# A nanobody against Arabidopsis S-protein homolog 7

The surface that the binder covered on S-protein homolog 7, from Arabidopsis thaliana, was a face of strands bearing a hydrophobic patch. It was bordered by an acidic loop, a stretch rich in nonpolar side chains, and the target's N-terminal segment.

Target sequence: SKLFPKNQLYFRNSFNRNYDILTVHCKSDKDDLGIHTVARSYVYFFKFGDSIFGDTEIVCTLNHGVSATKYKVTFTAYKESRFVIRFGAIKIWEARDDGIYLTDEDHDAVKMYGW

Starting nanobody (VHH, 121 residues): QVQLVESGGALVQPGGSLRLSCAASGFTISKSIIRWYRQAPGKEREWVAYIIVRFDITSYEDSVKGRFTISRDDARNTVYLQMNSLKPEDTAVYYCAKRDSRSPDYTVLSWGQGTQVTVSS

Backbone model:
């Protein structure tokens, strides 16, 4: 059925007035999605389906700054709920000067991690 | 109360154009993802497109890419679907929808009543 699109994760470079490039590297159990650089105000995104076993998890590493290893955070960017059927989830992660924010539909952005 | 009202559906010839409207009330579209679906006679309802309004990010199903465009007017709390180069296979009832935020289930949507688009020679 085409009623529900695949899930999507967005990663936006929301840094202010500097030359910081956001680097995004996401992995799942099955796939390494590679390293992607994101210029200010641009996005990187990808689509994926949930597992029939309810175990889809996407782990991502974001880094920025003069020393890429100093400002580096690894976190679970998406984890499938075993108790709620989900189709077409869209989650937006923003890299801001003071941390990493999650924006979900109809909710204000929440700072989830610091740098 | 969340409400979505579609309008603009009509009978058109192949190759024609239409602009559908999705007027929203009970919430502000600027923080929402507004989705368009369609349902042809005897078929399942299928996803057509969406817009992540805050960032003006759009996505389209392959069969409509290059022909359909989503736009918004925040002041009117309305999302539009501009449909160009219409084909007979685009004939369907078109619906707009958003996630029903009262439910933790992301698959539960609030739907409009739909607007009929008919493309025939």
């Amino acid at each position: 059925s085409k009623l529900f699109p695949k899930n999507q994760l967005y990663f936006r470079n929301s840094f202010n007035r500097n030359y910081d490039i956001l680097t995004v590297h996401c992995k799942s159990d099955k796939d390494d999605l590679g390293i992607h650089t994101v210029a200010r105000s641009y996005v990187y995104f990808f689509k994926f389906g949930d597992s029939i076993f309810g175990d889809t998890e996407i782990v991502c590493t974001l880094n920025h700054g003069v020393s890429a290893t100093k400002y580096k955070v690894t976190f679970t960017a998406y984890k499938e709920s075993r108790f709620v059927i989900r189709f077409g989830a869209i989650k937006i992660w923003e890299a801001r000067d003071d941390g990493i924010y999650l924006t979900d539909e109809d909710h204000d952005a929440v700072k989830m991690y610091g740098w | 109360q969340v409400q979505l009202v579609e309008s603009g559906g009509a009978l058109v010839q192949p190759g024609g154009s239409l602009r559908l409207s999705c007027a929203a009330s009970g919430f502000t579209i600027s923080k929402s993802i507004i989705r368009w679906y369609r349902q042809a006679p005897g078929k399942e309802r299928e996803w057509v497109a969406y817009i992540i309004v805050r960032f003006d990010i759009t996505s389209y199903e392959d069969s409509v890419k290059g022909r359909f465009t989503i736009s918004r007017d925040d002041a009117r709390n309305t999302v539009y679907l501009q449909m160009n180069s219409l084909k007979p296979e685009d004939t369907a009832v078109y619906y707009c929808a958003k996630r029903d935020s009262r439910s933790p289930d992301y698959t539960v949507l609030s739907w409009g009543q739909g607007t009929q688009v008919t493309v025939s020679s």

Every structure was modeled, and every verdict on binding is a prediction drawn from those models, not a measurement. Numbering is sequential along each chain and follows no antibody scheme. Each round applied its edits to the running best nanobody.

At the start, binder I33 in CDR1 and Y50, I52, F55 and I57 in CDR2 covered the patch formed by target Y10, I90 and I92. Binder R35, K98 and K31 made salt bridges with target E105, D106 and D108, respectively. Framework residues Y37 and W47 met the N-terminal segment.

## The acidic loop and its neighbors

Round 1 paired I33F with R99Y. Binder I33 had rested on target I90 and E105, while R99 lay against E105 and hydrogen-bonded to it through the backbone. The variant was dropped, predicted to bind far worse. It had no reliable pose. Two aromatic rings may have crowded target E105, though neither edit was tested alone.

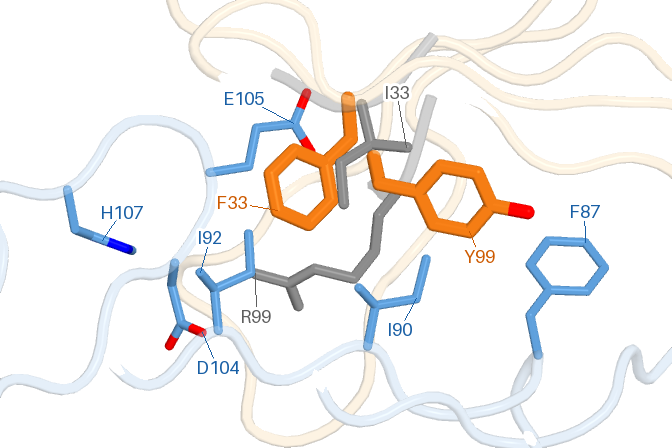
I33F and R99Y near target I90, I92 and E105, with old side chains in gray, new ones in orange and target residues in blue. The close-ups each come from a single predicted structure, whose polar contacts are dashed; the text counts only contacts that most of the models share.

Round 2 combined K31Y, S32H, S101R and T107N. Binder K31, S32 and S101 had all touched target D106, K31 also paired with target D108, and T107 lay against target R86 and F87. The set seemed to diminish predicted affinity. The binder could not be placed with confidence, and disturbing several partners of the acidic loop at once was one plausible cause.

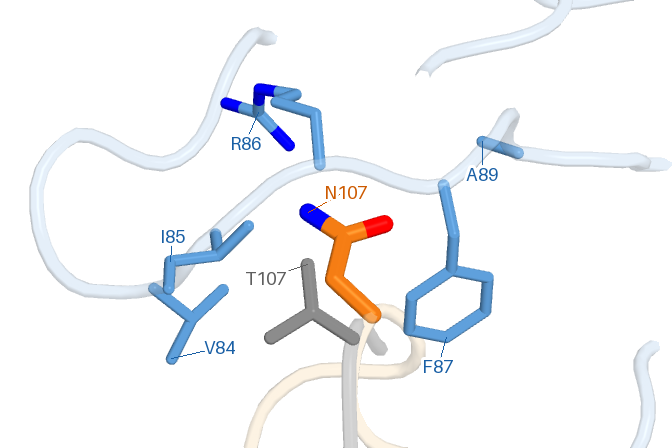
T107N near target R86 and F87, with the old binder laid onto the new pose.

Round 3 made R35V and K98Y, at the residues that formed salt bridges with target E105 and D106. When these were introduced into the running best, predicted binding declined sharply. No dependable pose emerged. The acidic loop probably needed at least one of these positive charges, but the paired edit could not show which.

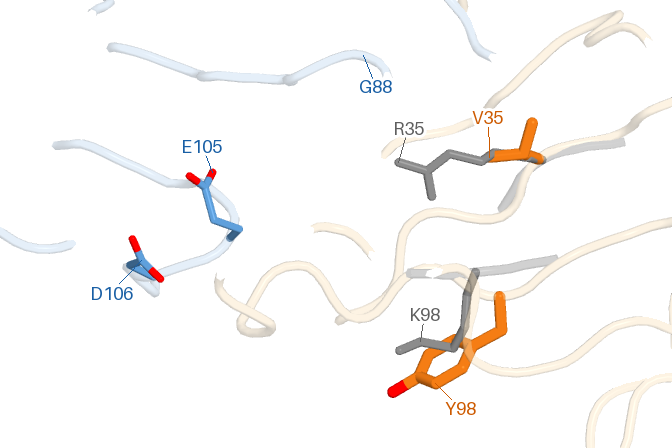
R35V and K98Y beside target G88, E105 and D106.

## CDR3 and the stretch from target F83 to F87

Round 4 tried T107D, where the threonine had leaned on target R86 and F87. Predicted binding stayed about where it was, and the edit was not kept. The aspartate only grazed target F83 through F87. Binder K31 and S32 lost hydrogen bonds to target D106, while new packing, including binder I33 on target I92, may have compensated.

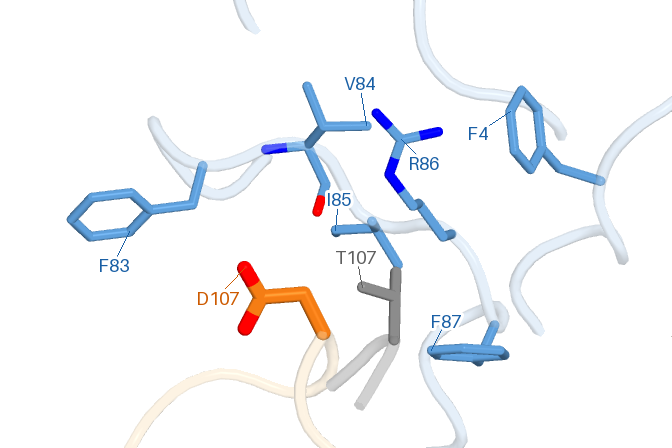
T107D alongside target F83, V84, I85, R86 and F87.

Round 5 made V108A, at a CDR3 valine with no consistent target contact. This variant was a keeper, predicted to bind better, and became the running best. The alanine just brushed target F87, and binder T107 lost its packing on that ring. The contacts did not explain the gain, although a smaller side chain may have let CDR3 settle differently.

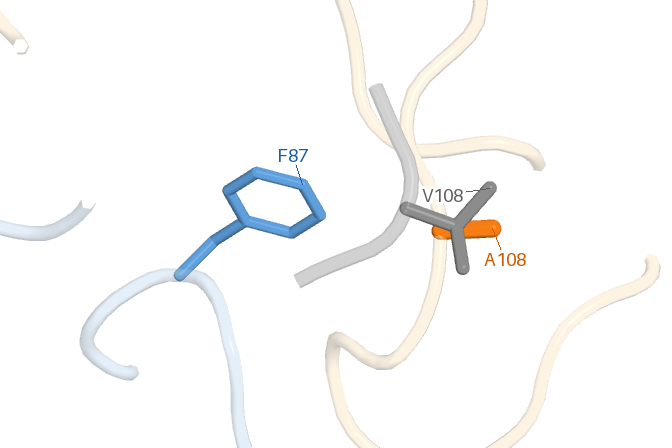
V108A next to target F87.

Round 6 tested T107S, with the threonine now resting on target F83. The edit seemed to leave predicted affinity intact and was not carried forward. Serine kept the F83 contact, suggesting that the threonine's methyl group mattered little. Elsewhere, binder R35 reached target F87 and binder E61 reached target S1, while binder R99 lost a salt bridge to target D104.

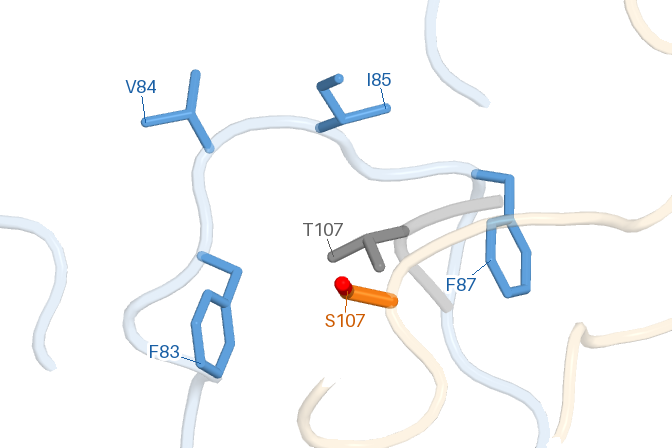
T107S near target F83, V84, I85 and F87.

## The hydrophobic patch and its rim

Round 7 made I33R alone, replacing the isoleucine that sat on target I90 and E105. With this edit in the running best, modeled binding declined steeply. The resulting pose was uncertain. Although arginine could in principle pair with E105, the site apparently preferred compact nonpolar packing to a long, charged side chain.

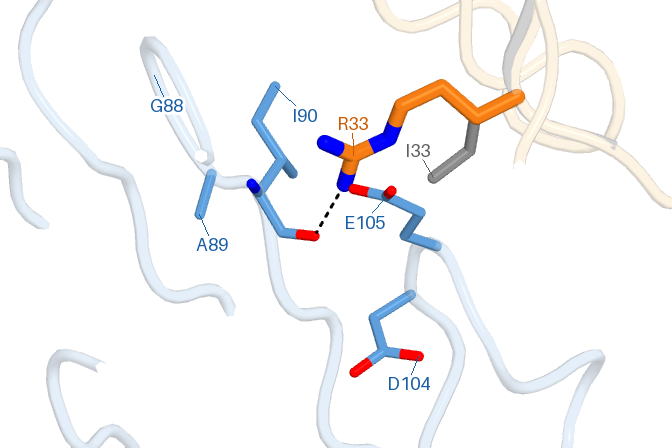
I33R near target I90, D104 and E105, with the old binder laid onto the new pose.

Round 8 joined I52H to T107I. Binder I52 had nestled against target Y10, I90 and I92, and T107 against target F83. Predicted binding went down a long way, and no trustworthy pose remained. A polar ring on the hydrophobic patch was the likelier cause, since position 107 had tolerated other edits, but the two were not separated.

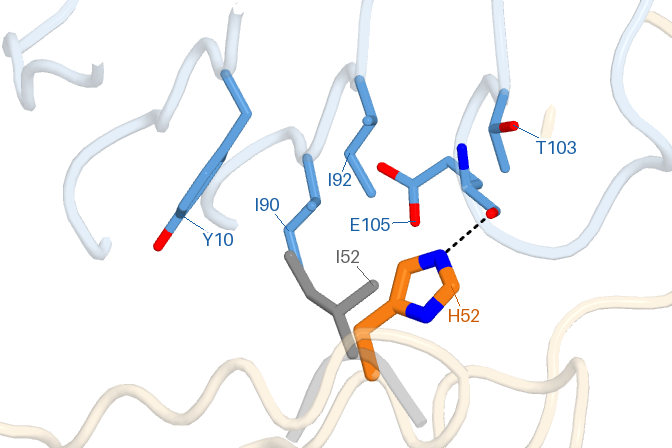
I52H among target Y10, I90 and I92.

Round 9 tried P104Y, at a CDR3 proline that touched target F83. The variant was one to drop, with weaker predicted binding. The pose shifted, and the tyrosine only skimmed target V84 and R86. Some packing appeared elsewhere, but binder K31 and S32 lost their hydrogen bonds to target D106. Proline's rigidity may have supported a useful loop shape.

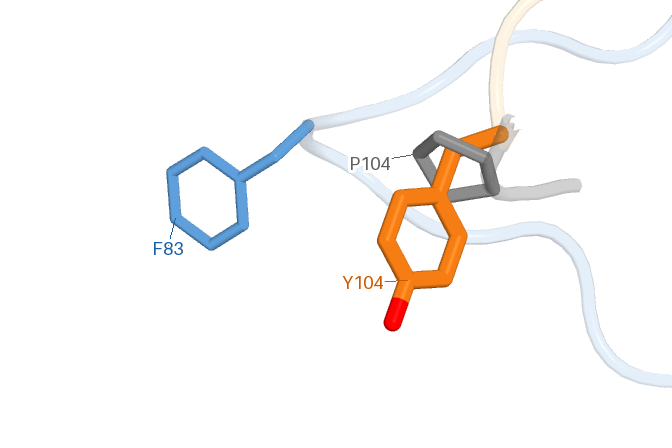
P104Y beside target F83.

Round 10 made L109Y, where the CDR3 leucine had lain against target F87. Expected affinity seemed essentially unchanged, so the running best stood. The tyrosine met target F4 in a shifted pose. Binder I33 and R35 gained hydrogen bonds to target D106 and G88, respectively, while K31 and S32 lost polar links to the acidic loop. The trade appeared to be roughly even.

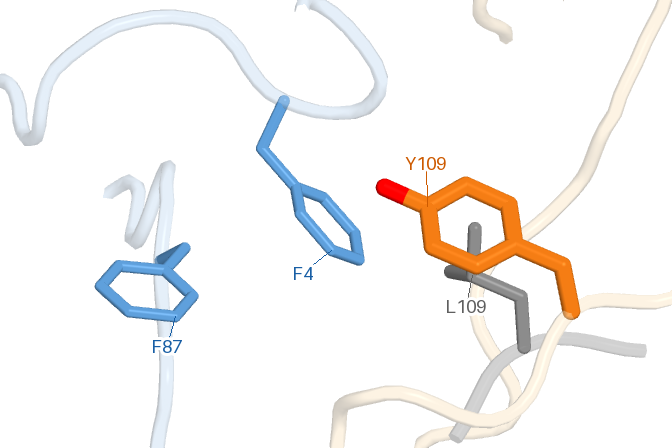
L109Y with target F4 and F87.

Round 11 combined K31D and I33S in CDR1. Binder K31 had engaged target D106 and D108, and I33 had covered target I90 and E105. Once both entered the running best, predicted binding fell heavily. The binder found no convincing placement. Aspartate could have repelled the acidic loop, and serine could have left I90 poorly covered.

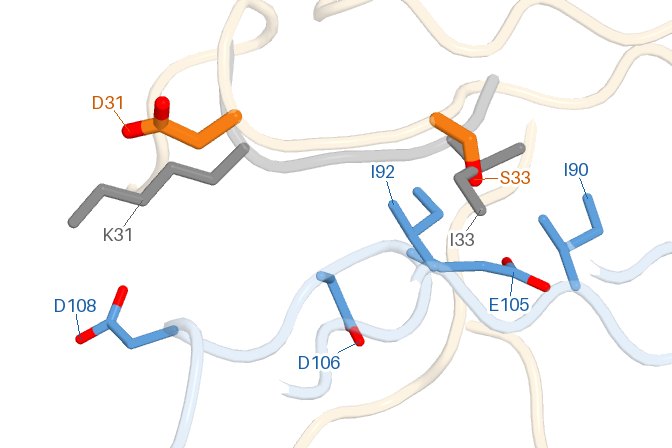
I33S and K31D near target I90, E105, D106 and D108.

Round 12 made K31R, I33V, P104S and T107G. Binder K31 had held target D106 and D108, I33 had touched target I90 and E105, and both CDR3 residues had met target F83. Computed binding went far down, with no reliable pose. The CDR1 edits were conservative, but a shorter side chain at 33, a looser CDR3 or both may have been costly.

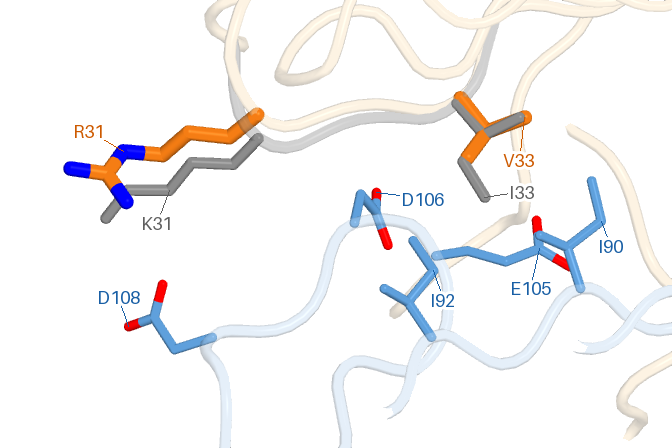
K31R and I33V near target I90, I92, E105, D106 and D108.

Round 13 tested I33M alone, again at the contact with target I90 and E105. The variant was dropped, as it was expected to bind far worse. Its pose could not be trusted. Methionine is nonpolar and close to isoleucine in size, so the result suggested that isoleucine's branched shape mattered as well as its hydrophobicity.

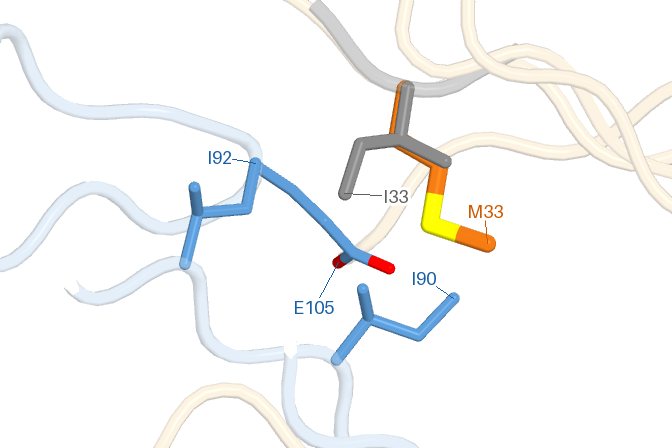
I33M beside target I90, I92 and E105.

## Around CDR2 and CDR3

Round 14 made Y106K. In the running best, this CDR3 tyrosine lay on target A89 and hydrogen-bonded to the backbone of target I90. The edit seemed to weaken predicted affinity. Lysine scarcely reached target D104, while binder S59 gained a hydrogen bond to target Q8 and binder T107 met target I85. These apparently could not replace the tyrosine's ring and hydrogen bond.

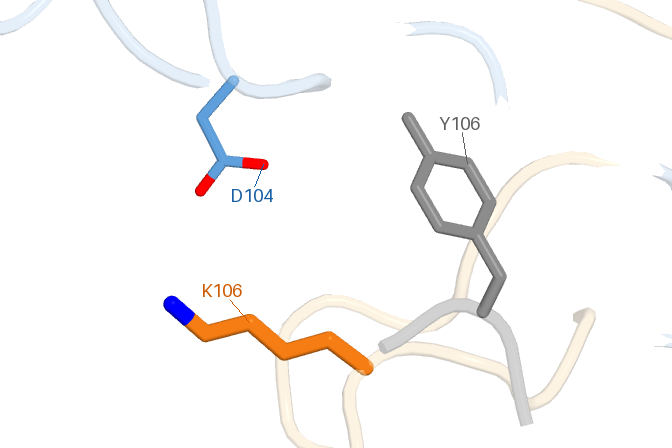
Y106K near target D104, with the old binder laid onto the new pose.

Round 15 combined V53S, S101T, T107G and L109F. Binder V53 and S101 had no stable target contacts, T107 touched target F83, and L109 touched target F87. When the set was introduced, predicted binding improved slightly, and it became the running best. Binder F109 lay against target F4, T101 met target H107, G107 grazed target V84 and I85, and S53 still had no steady partner.

Much as in round 10, binder I33 and R35 gained hydrogen bonds while K31 and S32 lost links to the acidic loop. Binder R54 also gained a hydrogen bond to the backbone of target D106. An aromatic ring at 109 may have driven the rearrangement in both rounds, but the small gain could be assigned only to the whole set.

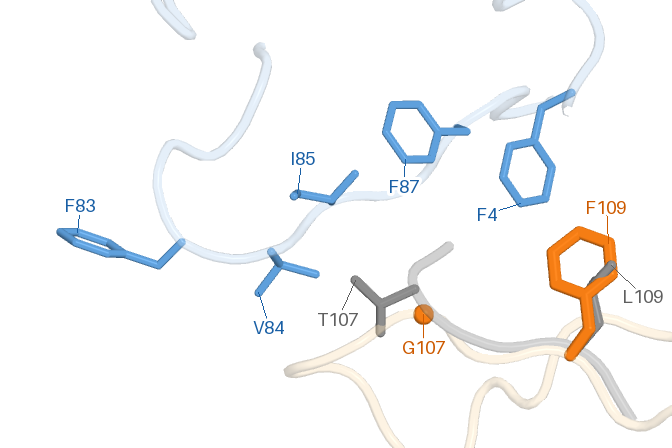
T107G and L109F near target F4, V84, I85 and F87.

Round 16 paired I33N with the reversion F109L. Binder I33 had covered target I90 and E105, with a backbone hydrogen bond to target D106, and F109 had rested on target F4. Predicted binding went down steeply, leaving no dependable pose. A polar residue at 33 was the natural suspect given the earlier edits there, though losing the ring may have contributed.

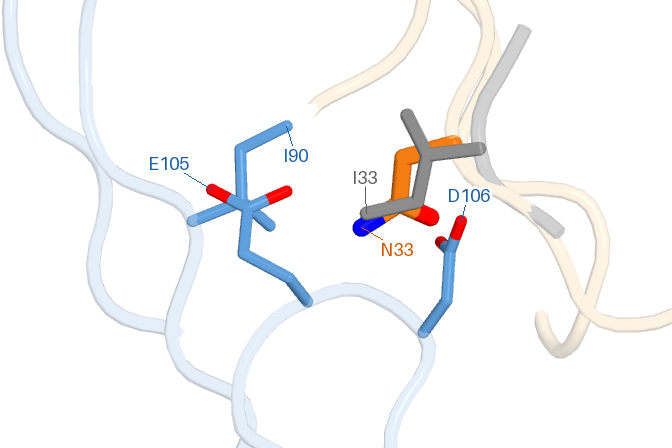
I33N beside target I90, E105 and D106.

Round 17 made R54S along with the reversions T101S, G107T and F109L. Binder R54 had bonded to target D106 and D108, T101 had touched target H107, G107 had brushed target V84 and I85, and F109 had met target F4. This variant was discarded, predicted to bind far worse. With its placement unresolved, the cause was unclear. It may have given up the newer contacts without recovering the older ones.

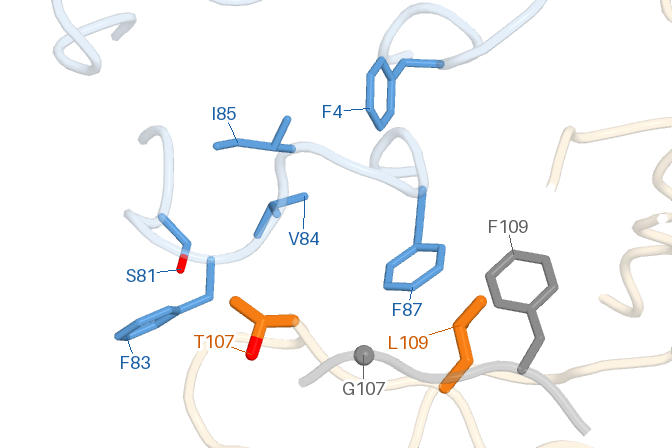
G107T and F109L near target F4, F83, V84, I85 and F87.

Round 18 tried R54S, G107S, A108I and F109L. Binder R54 had held the acidic loop, G107 had skimmed target V84 and I85, A108 had no regular partner, and F109 had touched target F4. The combination seemed to diminish modeled affinity greatly, and gave no credible pose. Renewed bulk at 108 may have undone the benefit of alanine. F109L recurred in rounds 16 to 18 but was never isolated, and earlier designs had accommodated leucine.

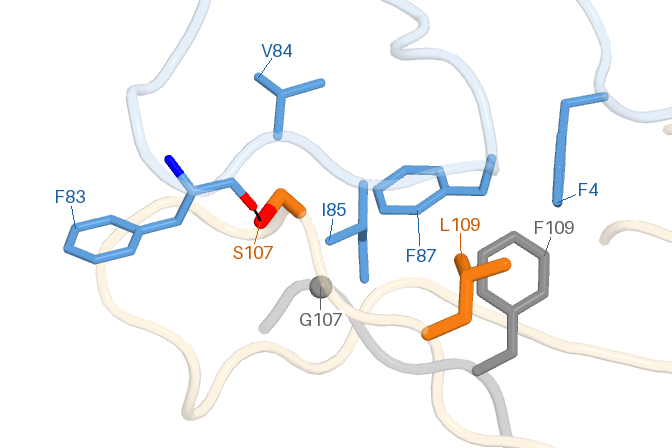
G107S and F109L near target F4, F83, V84, I85 and F87.

Round 19 combined Y50T and R54S in CDR2. Binder Y50 had hydrogen-bonded to target Q8 and Y10 and pressed against Q8 and I90. Binder R54 had bonded to the backbone of target D106 and formed a salt bridge with target D108. With both edits in the running best, predicted binding improved greatly, and both were kept.

Binder T50 made only glancing contact with target Q8, Y10 and I90, and S54 had no lasting partner. Binder W47 moved from target P5 onto Q8 and F45, and binder R35 gained packing on target I90. Binder I52 lost its contact with I90, and Y37 lost target F4. Removing the bulky tyrosine may have let the framework settle against the strands, but neither edit was tested alone. The result also showed that R54S was not harmful in every setting.

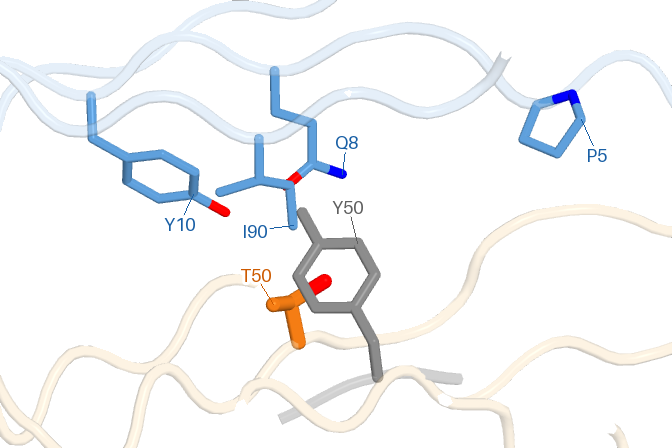
Y50T near target P5, Q8, Y10 and I90.

## The interface as a whole

The round 19 design was the overall best, predicted to bind far better than the start and with a confidently modeled interface. It carried Y50T, V53S, R54S, S101T, T107G, V108A and L109F.

Final sequence: QVQLVESGGALVQPGGSLRLSCAASGFTISKSIIRWYRQAPGKEREWVATIISSFDITSYEDSVKGRFTISRDDARNTVYLQMNSLKPEDTAVYYCAKRDTRSPDYGAFSWGQGTQVTVSS

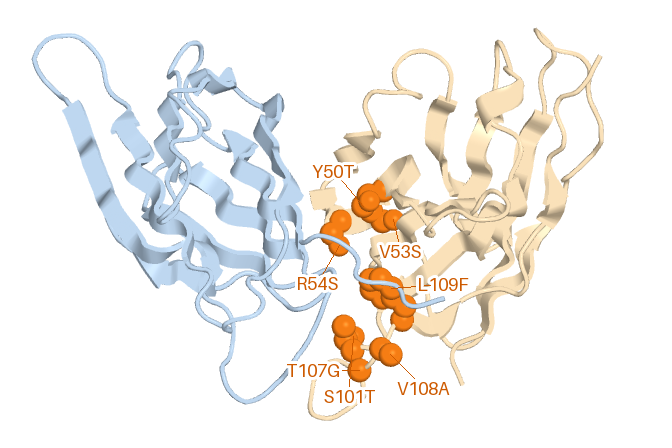
The whole final complex, with the target in pale blue, the binder in pale orange and the side chains that differ from the start as orange spheres.

The predictions favored nonpolar cover for the strands, with binder I33 on target I90, and binder I52, F55 and I57 across target Y10 and I92. At the acidic loop they favored positive partners, with binder R35 and R99 paired to target E105 and binder K98 to target D106. The salt bridges to target D108 appeared dispensable.

Around that core, the favored design placed aromatic binder residues at the edges: W47 on target Q8, F45 and K47, Y106 on target R86 and H107, F109 on target P5 and G88, and W111 on target L3. Binder S59 hydrogen-bonded to target Y10, and binder E61 paired with target K47, though neither position was edited. Small side chains were favored at binder position 108 and, as a pair, at 50 and 54. Position 107 tolerated several small residues.

The predictions argued most strongly against replacing binder I33, since every variant that did so fared far worse, including the single edits to arginine and methionine. They also disfavored P104Y and Y106K. On the weaker evidence of combined edits, they discouraged a polar residue at 52, an acidic one at 31, and removing the positive charges at 35 and 98 together.